Side-chain replacements in a minibinder against a DUF2283 domain-containing protein

The target was a bacterial DUF2283 domain-containing protein, possibly a single domain of it.

Target sequence: MKVTYDSEVDILTILLSDAASEDSREDSPGVILDYDIEGNLIGLEILNASKRVENPLHLEHVITGISAQI

Starting binder sequence: QRRIFRFKGIRYSLSYILARIKNLPEDLQKEAEKIIEEEEDEEEIIEKLLELIIKNFGKNKSKAIQLLFGHRAYEIYERALQ

In silico complex, binder last:
């Protein structure tokens, strides 16, 4: 999973897989979902991300649960 | 008939393009909507929309592609430049 924030365009991108995008749609204002030819979600974009998150330059990746230790 | 926009081997619906346009500044949104209404050729629409963003939004072509078509089209364009 790759998370990218581009401050020049203010877009936060989350890529779930490297599959080619075949269809994209707006799920809600400024939230774009990308799908492959089979209809699997492969990524998303958050437009105007600085208006949705307090600090788009900051990412916390927290793993929880019993099996998360090893 | 459904309108399909093609860029860098990716297909985009009109609703996708309109969603991207809604996240531009309001003055650019009006001009972009006018381009879509006045032009019938999807390739000409794409060219004019990219020119609009580059000229009025202060973005280079790579960033205009990212704004209008998203990250995957941006990556394809950037790799072709290298």
């Amino acid at each position: 999973m790759k998370v990218t924030y581009d401050s020049e365009v203010d877009i936060l991108t989350i890529l779930l897989s490297d599959a080619a995008s075949e269809d994209s749609r707006e799920d809600s204002p400024g939230v774009i979902l990308d799908y492959d030819i089979e209809g699997n979600l492969i990524g998303l974009e958050i437009l105007n991300a600085s208006k949705r998150v307090e600090n788009p330059l900051h990412l916390e990746h927290v793993i929880t649960g019993i099996s998360a230790q090893i | 008939q459904r309108r399909i926009f093609r860029f860098k081997g990716i297909r985009y619906s009109l609703s996708y393009i309109l969603a991207r346009i809604k996240n531009l500044p309001e003055d650019l949104q009006k001009e972009a909507e006018k381009i879509i209404e006045e032009e019938e050729d999807e390739e000409e629409i794409i060219e004019k929309l990219l020119e609009l963003i580059i000229k009025n939004f202060g973005k280079n072509k790579s960033k205009a592609i990212q704004l209008l078509f998203g990250h995957r089209a941006y990556e394809i364009y950037e790799r072709a430049l290298q």

All structures and binding effects described here were predicted by computation, and none was measured in a laboratory.

1. The first round made the replacement Gln66→Tyr in helix 4 of the binder, where the glutamine rested against target Val9. The variant was more likely to bind, by the model, and became the incumbent. Tyr66 lay against target Asp6, Val9 and Ile11 and hydrogen-bonded to Thr13. Its ring probably covered this partly hydrophobic patch more fully while placing a hydroxyl beside a polar partner.

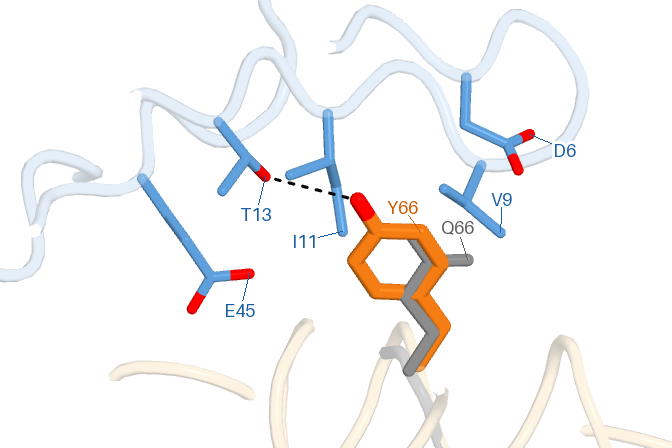
Gln66→Tyr, with the old side chain in gray, the new one in orange, and target Asp6, Val9, Ile11, Thr13 and Glu45 in blue. These views use one predicted model apiece and draw its polar contacts as dashes; only those that persist from model to model count as bonds in the text.

2. Arg20→Asn + Asn23→Lys altered helix 1. Arg20 had formed a salt bridge with target Glu45, Asn23 had hydrogen-bonded to target Asn48, and both had touched target Leu47. The predicted effect was strongly negative. The variant could not be placed reliably on the target; loss of these polar pairings was a plausible cause, although the two replacements could not be judged separately.

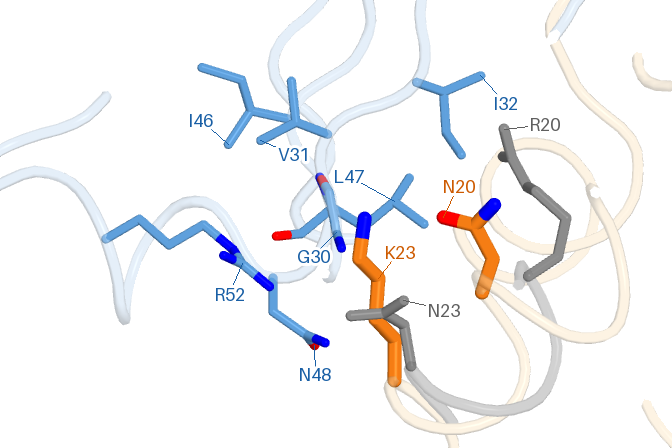
Arg20→Asn + Asn23→Lys, overlaid on the earlier pose, with target residues including Ile32, Leu47, Asn48 and Arg52.

3. Arg72→Gln replaced a helix 5 arginine that hydrogen-bonded to the target backbone at Ala19 and Ile42, lay against Ser21 and Ile42, and formed a salt bridge with Asp34. The replacement was computed to be unfavorable and was dropped. The binder adopted a different pose, with Gln72 hydrogen-bonded to target Lys2. In this sequence, the arginine apparently helped to fix the binder's orientation.

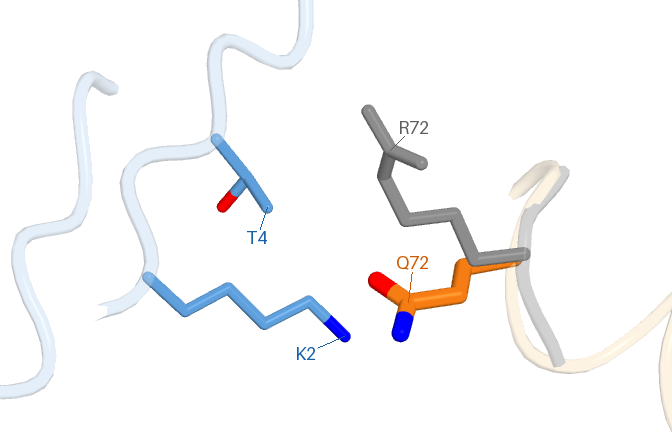
Arg72→Gln with target Lys2 and Thr4, the old binder overlaid on the new pose.

4. Lys59→Leu changed a loop residue that donated a hydrogen bond to the backbone of target Glu8. By the model, the variant was much less likely to bind than the incumbent. No dependable arrangement of the complex emerged. A leucine side chain cannot supply that bond, but it was unclear whether this alone accounted for so large an effect.

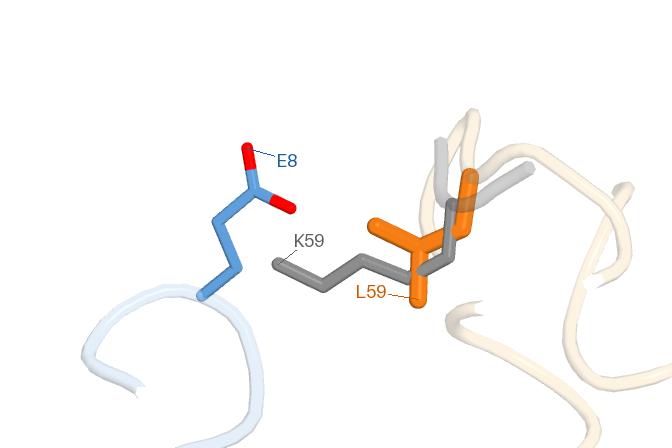
Lys59→Leu, overlaid on the earlier pose, beside target Glu8.

5. Lys59→Leu + Gly70→His again replaced the lysine bonded to target Glu8, together with a loop glycine that only grazed target Glu45. The pair was computed to be strongly unfavorable, and the binder's position was uncertain. Histidine evidently did not compensate for Leu59, but any harm of its own could not be distinguished from that seen in round 4.

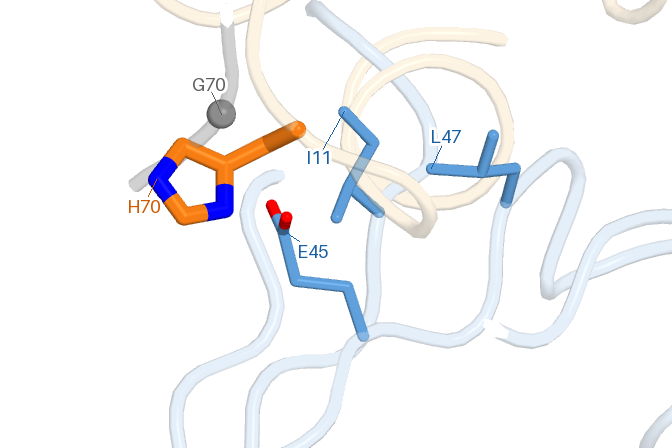
Gly70→His, overlaid on the earlier pose, near target Ile11, Glu45 and Leu47.

6. Lys63→Tyr + His71→Arg involved helices 4 and 5. Lys63 had formed salt bridges with target Asp6 and Glu8 and touched Val9, while His71 had rested on target Thr13 and Leu15 and hydrogen-bonded through its backbone to Glu45. The predicted effect was strongly negative, with no trustworthy placement of the binder. Removing a positive charge beside two carboxylates, or exchanging a compact ring for a long charged chain, could each have contributed.

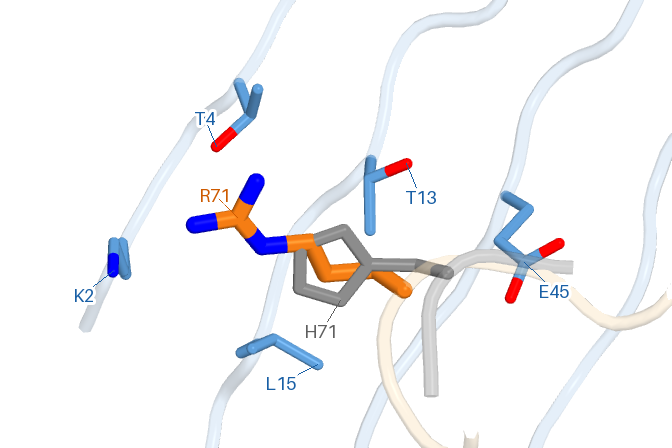
His71→Arg with target Lys2, Thr4, Thr13, Leu15 and Glu45.

7. Arg20→Gln changed only the arginine that paired with target Glu45 and leaned on Leu47. The variant was far less likely to bind, by the model, and its pose was unresolved. Glutamine is polar but shorter and uncharged, which suggested that this position depended on the reach and positive charge of arginine.

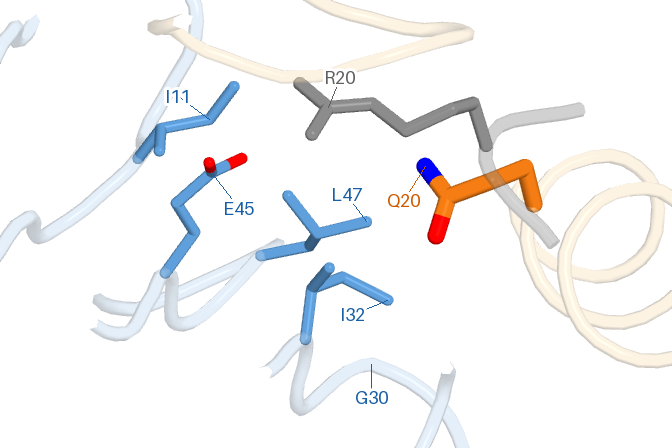
Arg20→Gln with target Ile11, Gly30, Ile32, Glu45 and Leu47.

8. Leu67→Glu replaced a helix 4 leucine in contact with target Val9. This was computed to be unfavorable, and the incumbent stood. The binder sat differently, and Glu67 found no lasting partner on the target. A carboxylate probably suited the nonpolar valine poorly, particularly with the target's acidic Asp6 and Glu8 in the same region.

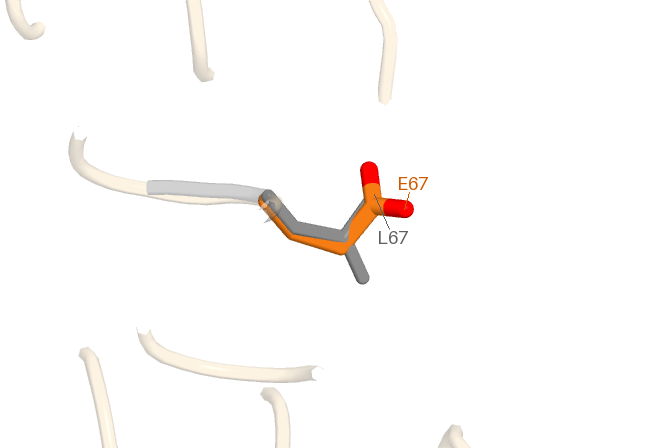
Leu67→Glu, the old binder overlaid on the new pose, with no target residue near enough to draw.

9. Lys59→Asn put a short amide in place of the lysine that reached the backbone of target Glu8. The predicted effect was strongly negative. Asn59 made no persistent contact and the pose shifted, separating binder Arg20 from target Leu47 and binder Arg72 from target Ile42, and breaking the salt bridge from binder Lys63 to target Asp6. The loop thus seemed to influence how the whole interface was seated.

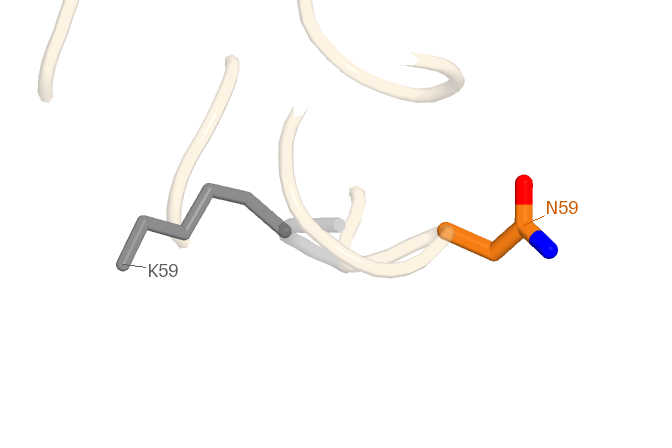
Lys59→Asn, the old binder overlaid on the new pose, with no target residue within drawing range.

10. Tyr66→Phe + Arg72→Tyr removed the hydroxyl bonded to target Thr13 and the arginine that engaged target Ala19, Ser21, Asp34 and Ile42. By the model, the variant was much less likely to bind. Phe66 still covered target Asp6, Val9 and Ile11, but Tyr72 touched only target Ser21, and binder Asn23 lost its backbone hydrogen bond to target Asn48. The missing polar contacts were a likely cause, though neither replacement could be singled out.

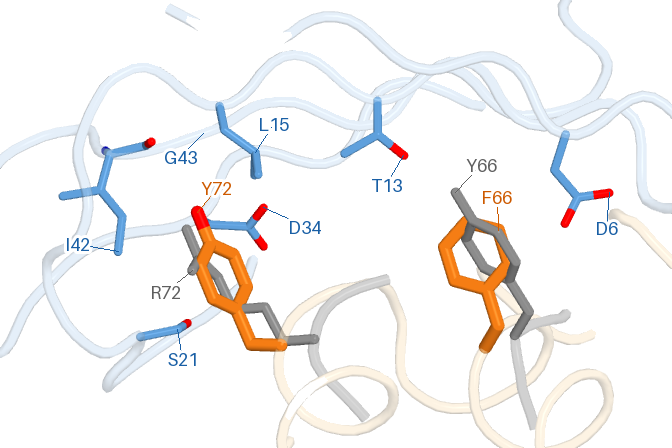
Tyr66→Phe + Arg72→Tyr with target residues including Asp6, Thr13, Ser21, Asp34 and Ile42.

11. Tyr16→Arg replaced a helix 1 ring lying against target Ser24 and Ile32. It was computed to be unfavorable. Arg16 kept both neighbors, hydrogen-bonded to target Ser24, touched Arg25 and formed a salt bridge with Glu45, while binder Ile10 and Arg11 gained contacts along target Ser21 to Asp23. However, binder Asn23 lost its hydrogen bonds to target Asn48, and binder Lys63 no longer lay against target Glu8. These losses may have outweighed the gains.

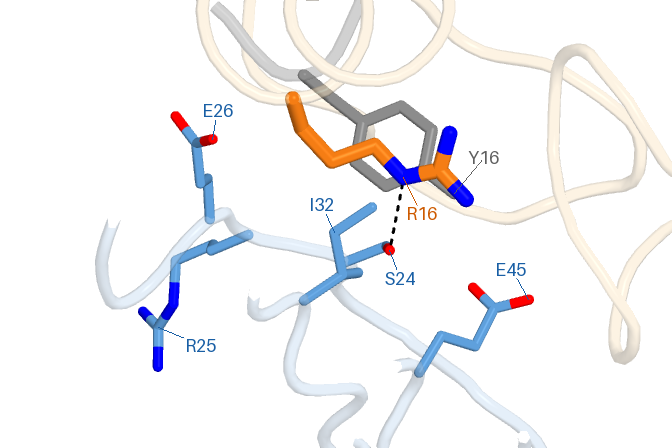
Tyr16→Arg with target Ser24, Arg25, Glu26, Ile32 and Glu45.

12. Arg20→Trp + Tyr74→Ile exchanged the arginine at target Glu45 and Leu47, along with a helix 5 tyrosine that merely brushed target Asp6. The predicted effect was strongly negative, and no reliable complex was obtained. This agreed with a need for the Arg20 salt bridge, as inferred in round 7, although the share of Ile74 remained unknown.

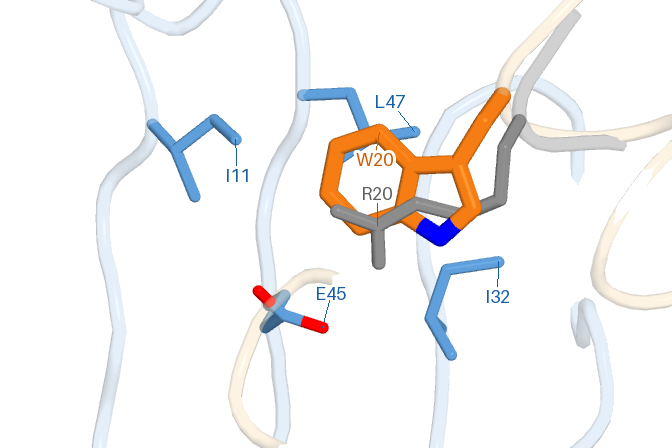
Arg20→Trp, overlaid on the earlier pose, with target Ile11, Ile32, Glu45 and Leu47.

13. Lys8→Leu + Lys59→Leu replaced two loop lysines of the binder. Lys8 had no regular contact with the target, whereas Lys59 bonded to the backbone of target Glu8. The pair was computed to be favorable and joined Tyr66 in a new incumbent. Leu59 settled against target Glu8 and binder Lys63 against target Asp6, while binder Arg20 left target Leu47. Comparison with round 4 showed that Leu8 made the difference when Leu59 was present, yet it too lacked a stable target contact. The contacts did not explain its role, which may have involved the binder's own fold.

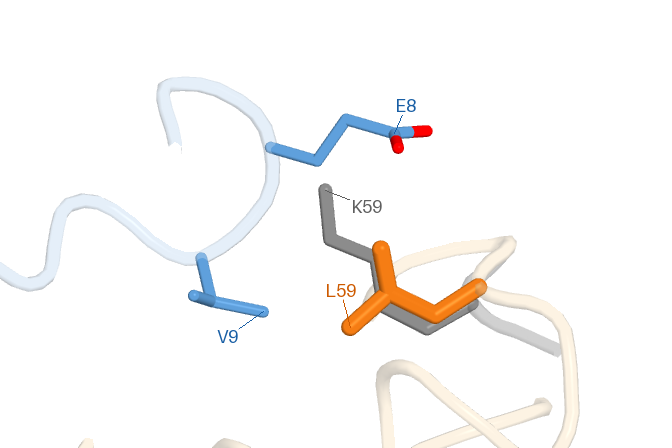
Lys59→Leu with target Glu8 and Val9.

14. Tyr16→Asn + Leu59→Tyr changed the ring on target Ser24 and Ile32 and the leucine on target Glu8. The variant was less likely to bind, by the model. Asn16 hydrogen-bonded to target Ser24 and still touched Ile32, but Tyr59 scarcely met target Glu8. Among other adjustments, binder His71 and Arg72 gained contacts with target Thr4 and Leu15, respectively, while binder Tyr66 lost its bond to target Thr13 and binder Lys63 its close fit against target Asp6. A looser helix 4 was a possible cause, attributable to either replacement or both.

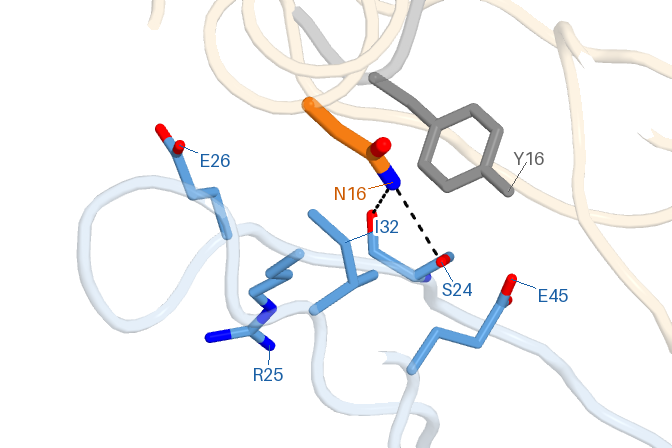
Tyr16→Asn with target Ser24, Arg25, Glu26, Ile32 and Glu45.

15. Leu59→Glu introduced an acid where leucine had rested on target Glu8. The replacement was computed to be strongly unfavorable. Glu59 held no consistent contact with the target, plausibly because it gave up the leucine's nonpolar surface and was repelled by the like charge of Glu8.

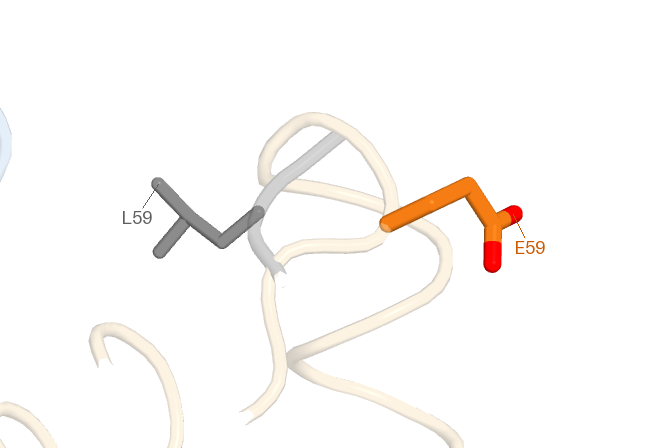
Leu59→Glu, the old binder overlaid on the new pose, with no target residue close enough to show.

16. Arg72→Gln was made again, now in the incumbent carrying Leu8 and Leu59. Here the arginine hydrogen-bonded to the target backbone at Ser17 and Ala19 and lay against Ser21 and Ile42. The predicted effect was positive, and the variant became the incumbent. Gln72 rested on target Ser21 and hydrogen-bonded to its backbone. Unlike in round 3, there was no salt bridge with target Asp34 to lose and the pose held, which may have allowed a shorter, neutral amide to serve this loop well.

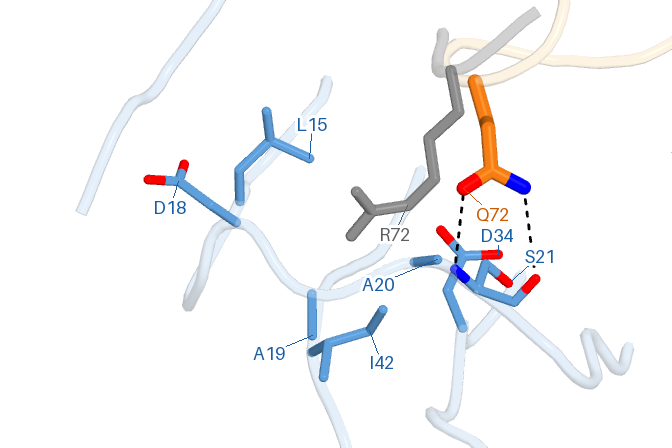
Arg72→Gln with target residues including Ala19, Ser21, Asp34 and Ile42.

17. Leu59→Glu + Tyr66→Gln replaced the leucine on target Glu8 and the tyrosine spanning target Asp6, Val9, Ile11 and Thr13. By the model, the variant was far less likely to bind. Neither new residue kept a target contact, and the pose shifted. Binder Asn23 lost hydrogen bonds to target Asn48 and Arg52, and binder Lys63 no longer lay against target Asp6. Rounds 1 and 15 suggested that both replacements could have contributed.

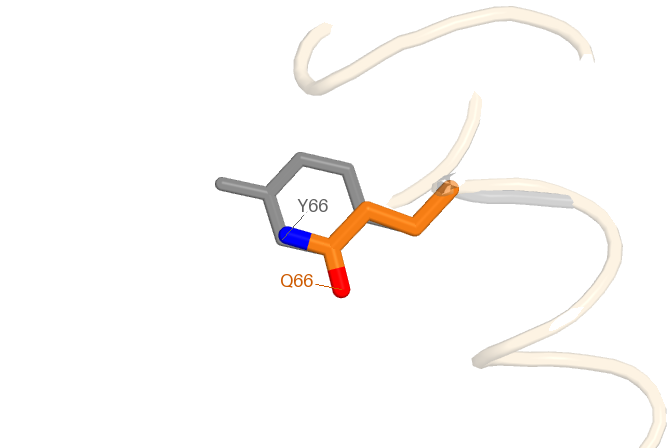
Tyr66→Gln, the old binder overlaid on the new pose, with no target residue near enough to draw.

The best design was the incumbent from round 16, carrying Lys8→Leu + Lys59→Leu + Gln66→Tyr + Arg72→Gln. By the model, it was far more likely to bind than the starting design, and its interface was predicted with confidence.

Final binder sequence: QRRIFRFLGIRYSLSYILARIKNLPEDLQKEAEKIIEEEEDEEEIIEKLLELIIKNFGLNKSKAIYLLFGHQAYEIYERALQ

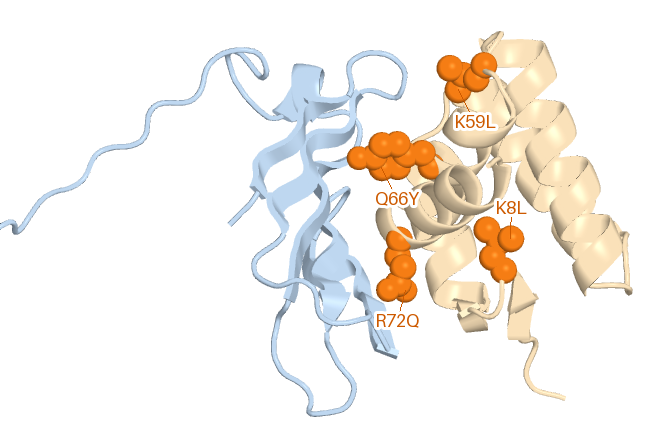
The whole final complex, with the target in pale blue, the binder in pale orange, and side chains that differ from the start as orange spheres.

The predictions favored a binder that met the target's Asp6 to Thr13 segment with both nonpolar surface and positive charge. On the binder, this meant tyrosine at 66 to cover target Val9 and Ile11 and bond to Thr13, leucine at 67 against target Val9, and lysine at 63 paired with target Asp6 and Glu8. In helix 1 they favored arginine at 20 opposite target Glu45 and tyrosine at 16 against target Ser24. The final interface also used binder Asn23 at target Leu47, Asn48 and Arg52, binder Ala19 and Lys22 at target Glu26, and binder His71 at target Thr13, Leu15 and Glu45, although none of these, nor Lys63, was varied alone.

Other predicted preferences depended on context: leucine at binder position 59 was favored only alongside Leu8, and glutamine at 72 only once both leucines were present. The predictions argued against acids at 59 or 67, asparagine at 59, uncharged replacements at 20 and arginine at 16, where added contacts came at the expense of existing ones.